# Tuning a minibinder against a Sanguibacter VOC domain protein

The starting design is an 80-residue helical minibinder, and its target is a VOC domain-containing protein from Sanguibacter. Every structure and every effect on binding described here is computed, not measured.

Target sequence: MIFVNLPIADVAASRSFWSTLGYSFNEQFSDENALCLVFSDSIFAMLLQRDFFQSFTDKPVVDARTSAQVLNGLAMTSRAEVDALVDAAVAAGATEPRPAQDQGFMYERGFSDLDGHDWEIMWMDPSAVEPT

Starting binder: MEDVEAFIELVEEFYPENEEEAERLKRLLEKYEASGMKDEELKEEIKDLMEELASVIRMPSLIMSLKNVAREFGIEIKNQ

In silico complex, binder last:
């Protein structure tokens, strides 16, 4: 099980953004300062209002709009799901800084979310990775 | 009590050194619920234990889990 903690400016804005993308939240781990974004039964992102995030560390909190520390990958089950997710993200206010990459066996598009966190949305041909 | 079990599972995985405190919290919450949530002395003991746990937990999701349990039982704990 993993909880990836990311600083955000506005919990309500992030909730609207990720809800529009079709994601659900765990309300047991959410309040006015924190939003638990669910990717699977064991993979979560804790989107923490910046002051709340700062309360857990003495290190300066990075501004993801001007500095990159992590690139977050999400695997989809088809090219169409990659397009649907990224198109919805851009429509909801994300930016798409780079062109799509299609290498036949892999298809990728990326977006930078409302807080500048980078998301790489990918599909990989199951026949290229499955051992059988 | 499902929220309490979720908290205990996270403590067991990420804070095993605090497992005894988390199990004690569960037992106190069970007693408090059985009293109809009206035993003020028990409520204060629970609050003190929750604030002790909150002071040592450095994991945001686990703090949120604990705050959610506190709210379920009508207990206010101080911000960290």
């Amino acid at each position: 099980m993993i909880f990836v903690n990311l600083p955000i400016a506005d919990v309500a804005a992030s909730r609207s953004f990720w809800s529009t993308l079709g994601y659900s939240f765990n309300e047991q781990f959410s309040d006015e300062n924190a939003l638990c974004l669910v990717f699977s039964d064991s993979i979560f992102a804790m989107l923490l209002q910046r002051d709340f995030f700062q309360s857990f560390t003495d290190k300066p909190v990075v501004d993801a709009r001007t500095s990159a520390q992590v690139l977050n990958g999400l695997a989809m089950t088809s090219r169409a799901e990659v397009d649907a997710l990224v198109d919805a993200a851009v429509a909801a206010g994300a930016t798409e800084p780079r062109p799509a990459q299609d290498q036949g066996f892999m298809y990728e598009r990326g977006f930078s979310d409302l807080d500048g966190h980078d998301w790489e949305i990918m599909w990989m041909d199951p026949s290229a990775v499955e051992p059988t | 009590m499902e929220d309490v079990e979720a908290f205990i599972e996270l403590v067991e995985e990420f804070y095993p050194e605090n497992e005894e405190e988390a199990e004690r919290l569960k037992r106190l919450l069970e007693k408090y619920e059985a009293s109809g949530m009206k035993d003020e002395e028990l409520k204060e003991e629970i609050k003190d234990l929750m604030e002790e746990l909150a002071s040592v937990i450095r994991m945001p999701s686990l703090i949120m889990s604990l705050k959610n349990v506190a709210r379920e039982f009508g207990i206010e704990i101080k911000n960290q």

The binder docks mainly through helix 4. At the start of that helix, P60 rests against the target's N5, L48 and F56, and S61 against its F3 and M46. Binder I63 meets target F56, while M64 reaches across the target's F29, D31, A34, M46 and F52. Further along, binder S65 and N68 lie against target F29 and Q28, respectively.

From the loop before helix 4, R58 hydrogen-bonds to the backbone of target F56, and M59 touches target F3. Helix 1 adds L10, which leans on target F29.

Each candidate is built from the best design so far, called the reference, and compared with it. Mutations are always in the binder.

## The rim around target Q28 and F29

The first candidate is D3R, in helix 1, where the aspartate only grazes target Q28. Per the model, D3R probably does not alter affinity for the target. R3 lies against Q28 and forms a hydrogen bond with it involving the backbone. Elsewhere, binder N68 trades its packing for hydrogen bonds to the backbone of target Q28 and S30, and binder R71 forms a salt bridge with target D31. Polar contacts at a rim compete with water, which may be why they add so little.

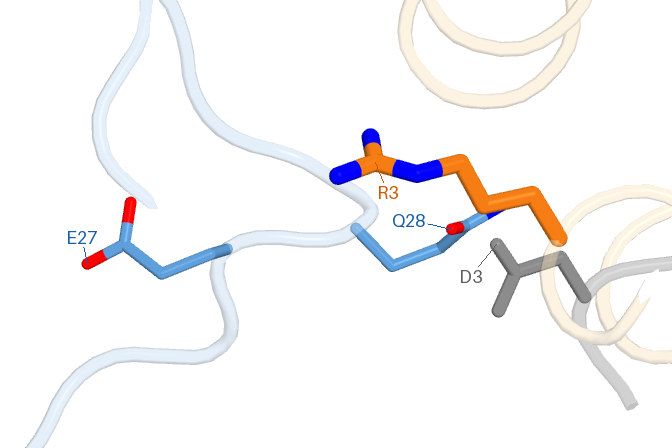
D3R near target E27 and Q28, with the old side chain in gray, the new one in orange and the target's residues in blue. Dashes in these pictures mark polar contacts in a single prediction; the discussion ignores those that don't recur across predictions.

S65N enlarges a helix 4 serine that sits against target F29. The variant is expected to keep the affinity of the reference. Asparagine still touches F29, and binder N68 gains a hydrogen bond to the backbone of target Q28, while binder R58 loses its bond to target F56. These changes may roughly cancel.

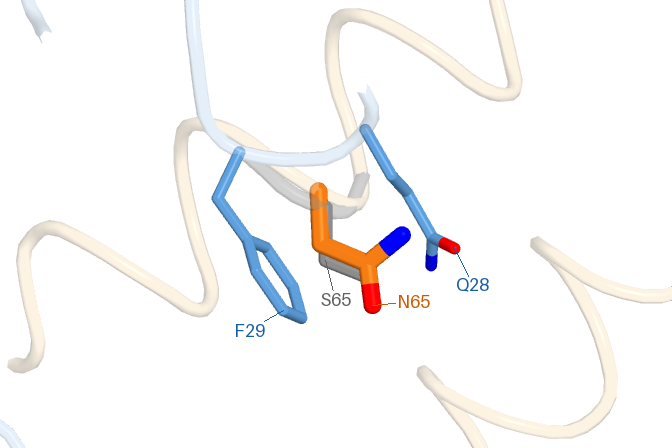
S65N beside target Q28 and F29.

D3N removes the charge from the aspartate that skims target Q28, leaving its shape much the same. Compared with the reference, it is predicted to preserve affinity. N3 hydrogen-bonds to Q28, but as with arginine, the extra polar contact brings no evident benefit.

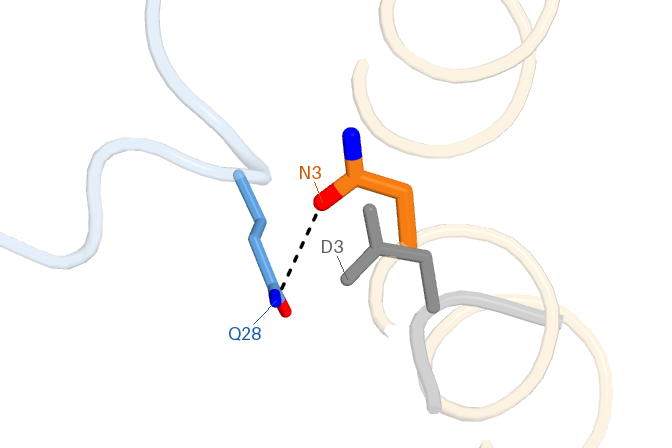
D3N next to target Q28.

N68S shortens the helix 4 residue that rests on target Q28. Its likely effect in the model is that binding gets stronger, and this candidate becomes the reference. Serine keeps the contact with Q28, while binder R58 loses its hydrogen bond to target F56. The contacts do not explain the gain, though a smaller polar side chain may fit more easily against this target loop.

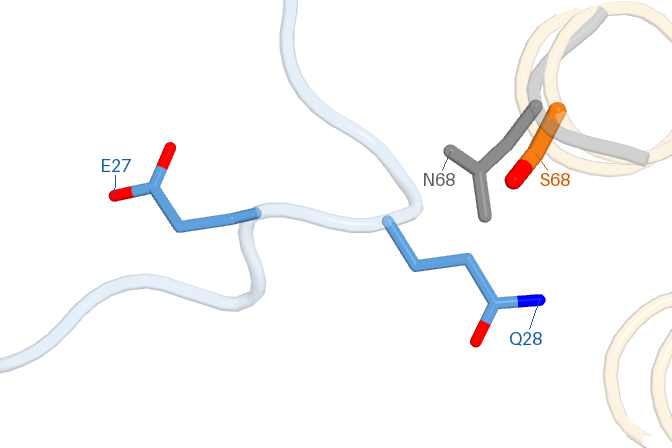
N68S with target E27 and Q28.

## Helix 3 and the face of helix 4

E41K reverses a charge in helix 3, at a position with no lasting contact with the target. Predicted binding is flat against the reference. The lysine makes no regular contact either, so the charge is probably too remote to matter.

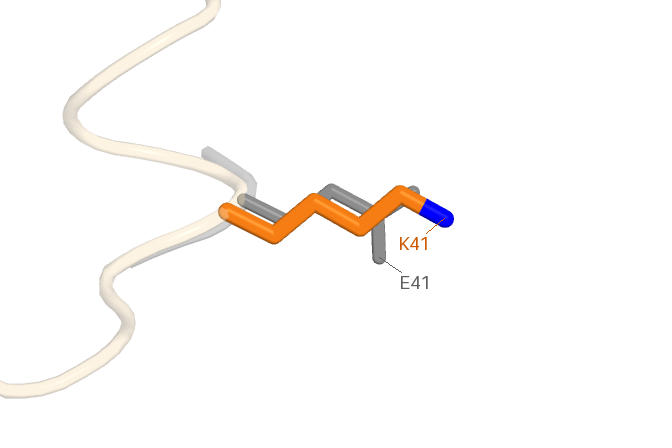
E41K, with no target residue close enough to be drawn.

S65G removes the side chain that meets target F29. According to the model, this probably leaves affinity unchanged. Glycine only brushes target Q28 and F29, and binder M64 loses touch with target S30 and M46. The serine side chain appears dispensable, but the reference keeps it for lack of any gain.

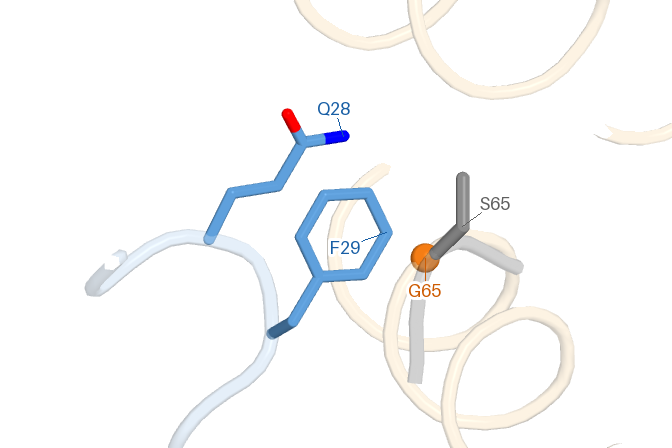
S65G near target Q28 and F29.

I63W puts a large aromatic group where isoleucine contacts target F56. This variant is predicted to retain the reference's affinity. Tryptophan reaches target F52 as well as F56, so there is room for it. The added contact may simply be offset by the cost of holding a bulky side chain in place.

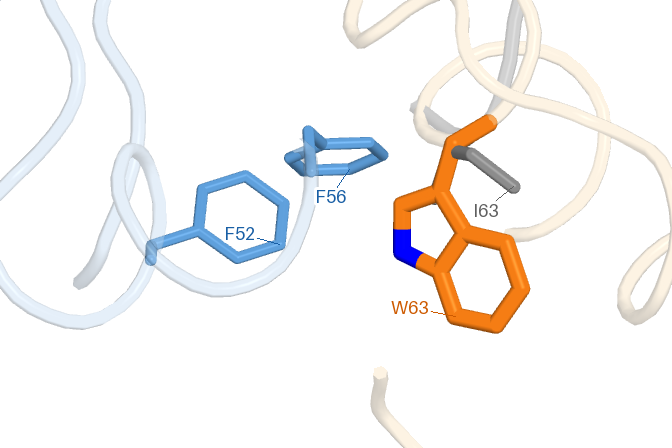
I63W alongside target F52 and F56.

S61Y replaces the small serine facing target F3 and M46. Relative to the reference, it is predicted to preserve affinity. Tyrosine keeps both partners and adds target F29. This hydrophobic patch accepts an aromatic ring, but reaching more residues does not by itself make a better fit.

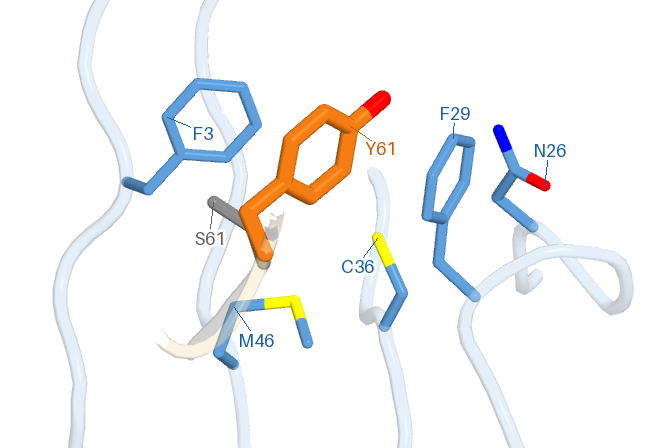
S61Y among target F3, N26, F29, C36 and M46.

## The start of helix 4 and its surroundings

The next candidate combines E13P, P60I and K67E. In the reference, E13 in helix 1 glances off target M1, P60 nestles against target N5, L48 and F56, and K67 forms a salt bridge with target D31. The predicted effect is that binding gets much weaker.

The model cannot place this binder reliably, so there are no new contacts to read. Each mutation is a plausible cause: proline can disrupt helix 1, isoleucine reshapes a central contact, and glutamate puts a negative charge near D31. This candidate cannot separate them.

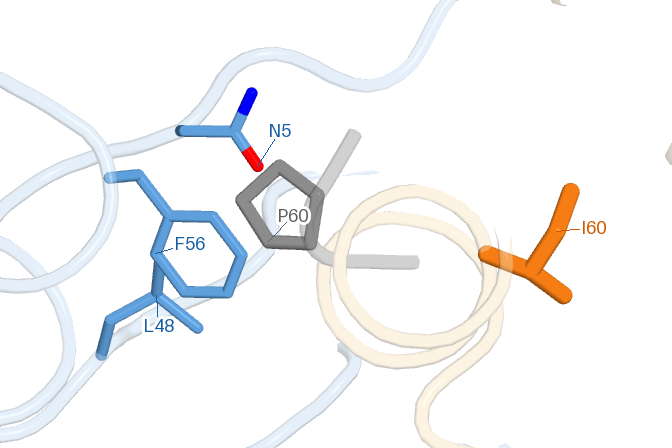
P60I near target N5, L48 and F56, with the variant laid onto the earlier design's pose.

P60W changes only the proline, swapping the compact ring that meets target N5, L48 and F56 for the largest side chain. Computed binding is far down against the reference. Again no dependable pose emerges. Tryptophan might be too big for the site, or the proline itself might be needed.

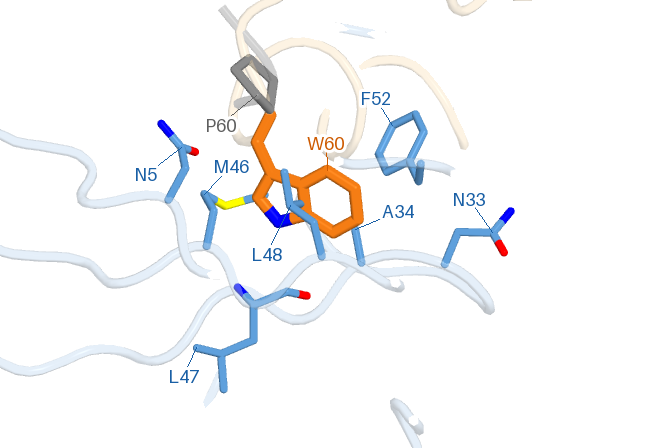
P60W laid onto the earlier design's pose, among target residues including N5, A34, M46, L48 and F52.

P60S puts a small polar residue against those same three target residues. Per the model, it probably lowers affinity sharply, and the binder's placement is once more uncertain. Excess bulk therefore cannot be the whole explanation. Proline likely supplies both a snug nonpolar surface and a restrained backbone that suits the first turn of a helix, a combination that serine, tryptophan and isoleucine all lack.

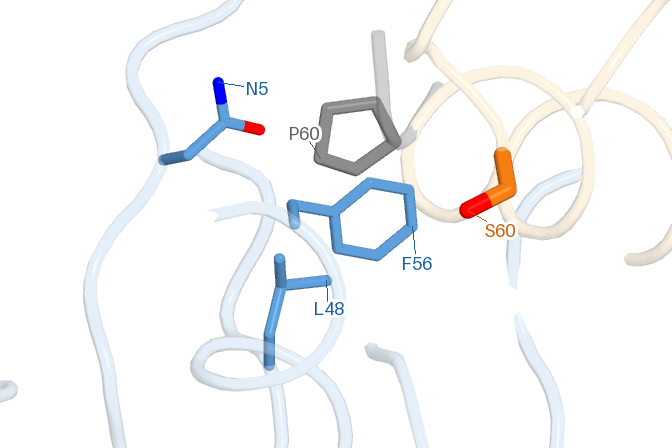
P60S beside target N5, L48 and F56, laid onto the earlier design's pose.

S61V changes the neighboring serine, which still faces target F3 and M46. The variant is predicted to gain affinity and becomes the reference, carrying N68S with it. Valine contacts target F3, F29 and M46, while binder M59 lets go of F3. Tyrosine reached the same residues without benefit, which suggests that the patch prefers a compact, wholly nonpolar side chain.

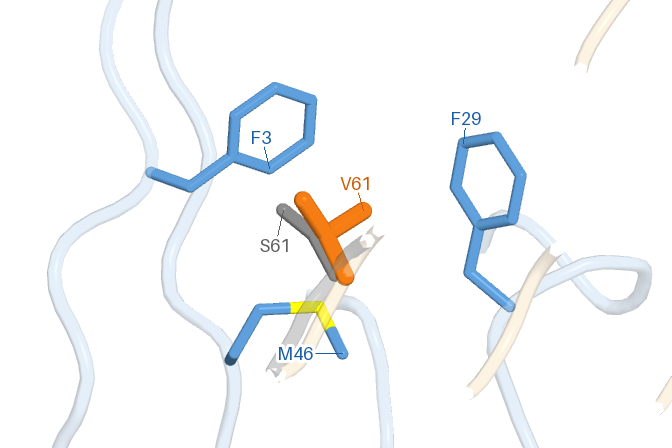
S61V against target F3, F29 and M46.

## Helix 4, its preceding loop and helix 1

S65V makes the same substitution one turn along, where serine lies against target F29. Compared with the reference, it is predicted to reduce affinity greatly. Valine still touches F29, and binder M59 regains target F3. However, binder L10 loses target F29, M64 loses target M46, and S68 loses target Q28.

Since asparagine and glycine were both tolerated here, the trouble may be valine's branching close to the backbone, which could wedge the two surfaces apart.

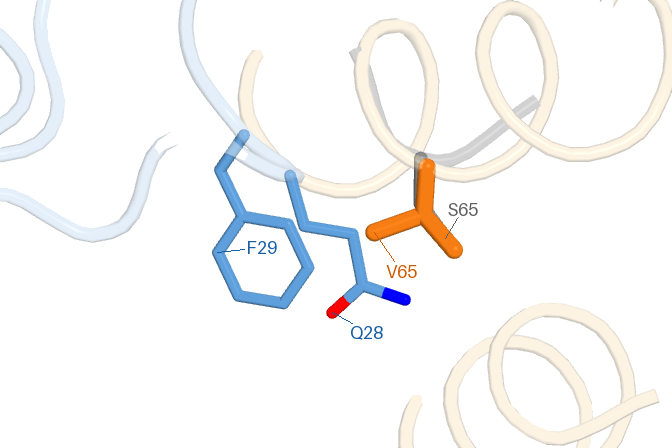
S65V beside target Q28 and F29.

R58F alters the loop before helix 4, where in the current reference the arginine hydrogen-bonds to the backbone of target F56. The modelled effect is much weaker binding, with no trustworthy pose. Phenylalanine's side chain cannot donate a hydrogen bond, yet that bond also disappeared with S65N and N68S without evident harm. Arginine may matter more broadly, perhaps as a flexible polar residue that lets the loop position helix 4.

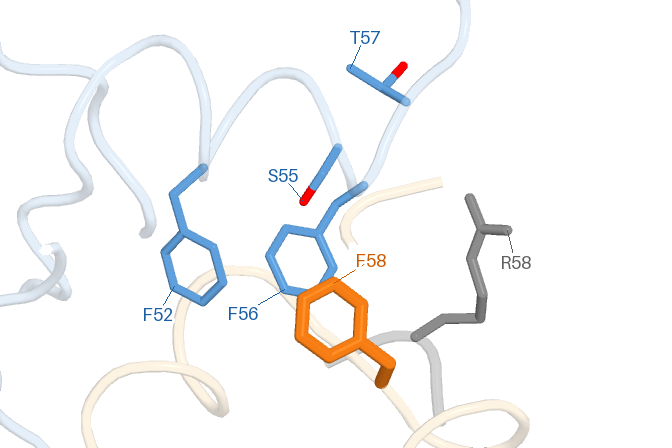
R58F near target F52, S55, F56 and T57, laid onto the earlier design's pose.

Another candidate joins D3N, E12K and M64V. At this point D3 rests against target Q28, E12 has no regular partner on the target, and M64 spans target F29, S30, D31, A34, M46 and F52. Predicted binding is up against the reference, and all three mutations are carried forward.

N3 hydrogen-bonds to Q28, K12 stays clear of the target, and V64 keeps the methionine's partners. Binder E2 gains a backbone-mediated hydrogen bond with Q28, binder A6 meets F29, and S68 exchanges its packing against Q28 for a bond to that residue's backbone. A shorter residue at 64 might let the binder settle closer, but no single mutation can take the credit. D3N alone was neutral in an earlier background, and the other two have no separate test.

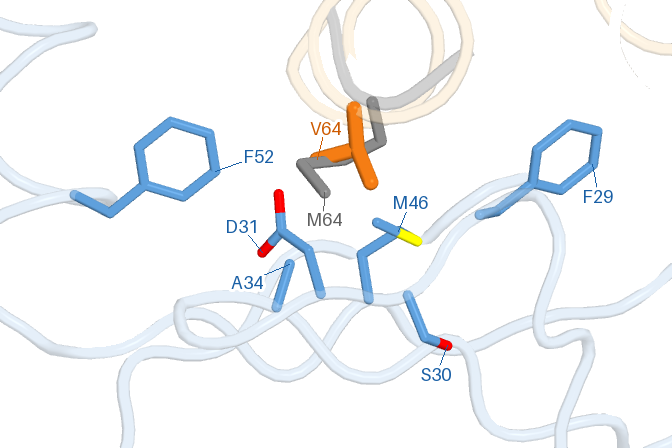
M64V facing target F29, S30, D31, A34, M46 and F52.

S65G now returns in this changed background, again removing the side chain that touches target F29. Per the model, it probably boosts affinity, and the candidate becomes the reference. Glycine makes only faint contact with target Q28 and F29. Binder N3 and S68 both settle against Q28, and N3 adds a hydrogen bond involving the backbone. Meanwhile, binder E2 loses its bond with Q28, A6 leaves F29, and V64 leaves target A34.

The same mutation was neutral before S61V, D3N, E12K and M64V were in place. One reading is that the space freed at 65 helps only once the surrounding residues allow a closer approach.

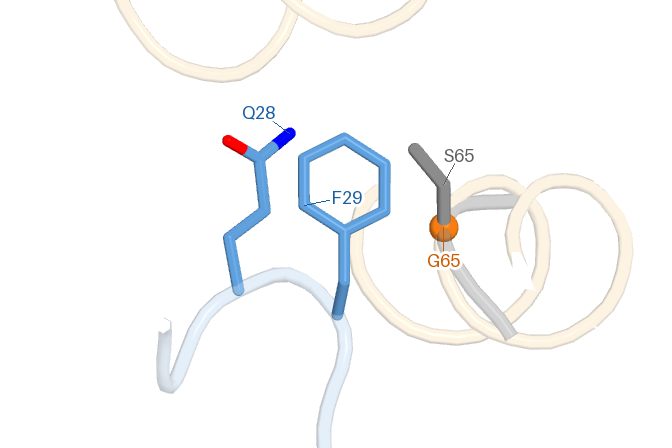
S65G in the updated binder, near target Q28 and F29.

## The C-terminal loop and helix 3

N79Y places an aromatic residue near the binder's C terminus, where asparagine makes no persistent contact with the target. The variant is expected to keep the reference's affinity. Tyrosine finds no steady partner either, which probably explains the lack of change.

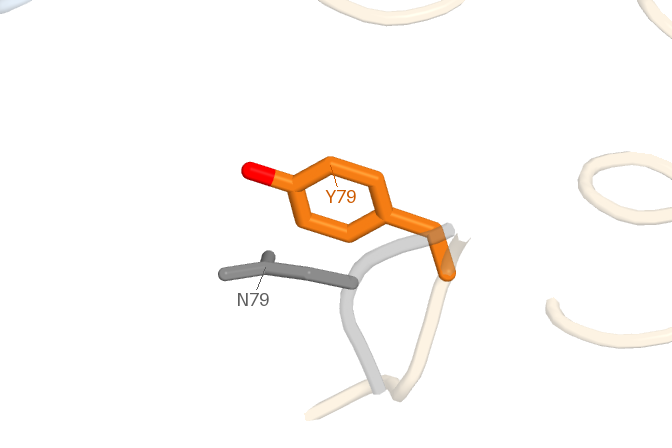
N79Y, with no target residue near enough to show.

A54L enlarges a helix 3 alanine that does not regularly meet the target. Compared with the reference, it is predicted to preserve affinity. Leucine also stays out of the interface, so its extra hydrophobic surface likely has nothing on the target to cover.

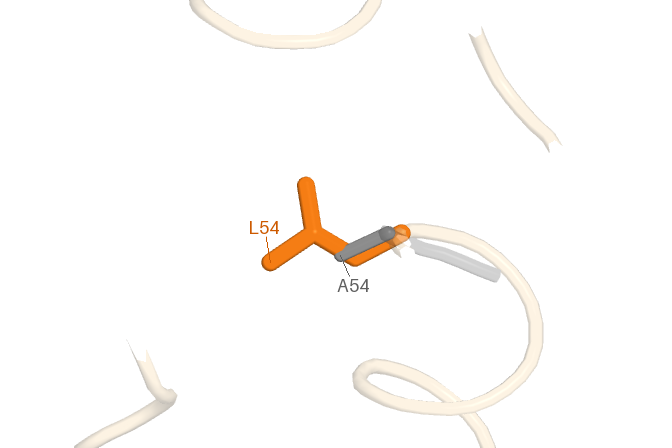
A54L, with no target residue within drawing range.

## The resulting design and what the target favors

The best design overall carries D3N, E12K, S61V, M64V, S65G and N68S. It is predicted to bind much more strongly than the starting design, and its interface is modelled with confidence.

Final binder: MENVEAFIELVKEFYPENEEEAERLKRLLEKYEASGMKDEELKEEIKDLMEELASVIRMPVLIVGLKSVAREFGIEIKNQ

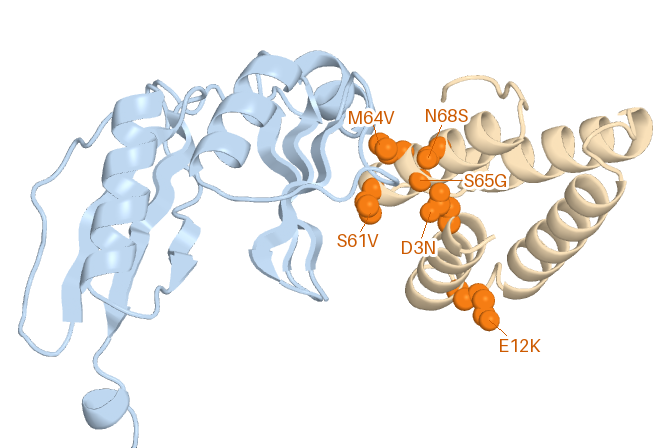
The whole final complex, with the target in pale blue, the binder in pale orange and the side chains that differ from the start as orange spheres.

The predictions favor a compact, nonpolar face on binder helix 4. P60 sits against target N5, L48 and F56, and every candidate that replaces it fares far worse. Position 61 favors valine over serine or tyrosine against target F3, F29 and M46. Position 63 covers target F56 about equally well with isoleucine or tryptophan. Valine fits at 64, against target F29, S30, D31 and F52, although its own contribution is unresolved. From helix 1, L10 adds contact with target M1 and F29, and F14 with target F3.

Along the target's Q28 and F29 loop, the predictions favor small residues: glycine at binder position 65, once its surroundings suit it, and serine at 68. N3 also hydrogen-bonds with Q28, though no substitution at that position helps alone.

The modelled results argue against replacing P60, putting a β-branched residue such as valine at 65, or exchanging R58 for phenylalanine. Single changes at binder positions 41, 54 and 79, away from the contact surface, offer no predicted gain. This target appears to reward a close fit more than larger side chains or additional contacts.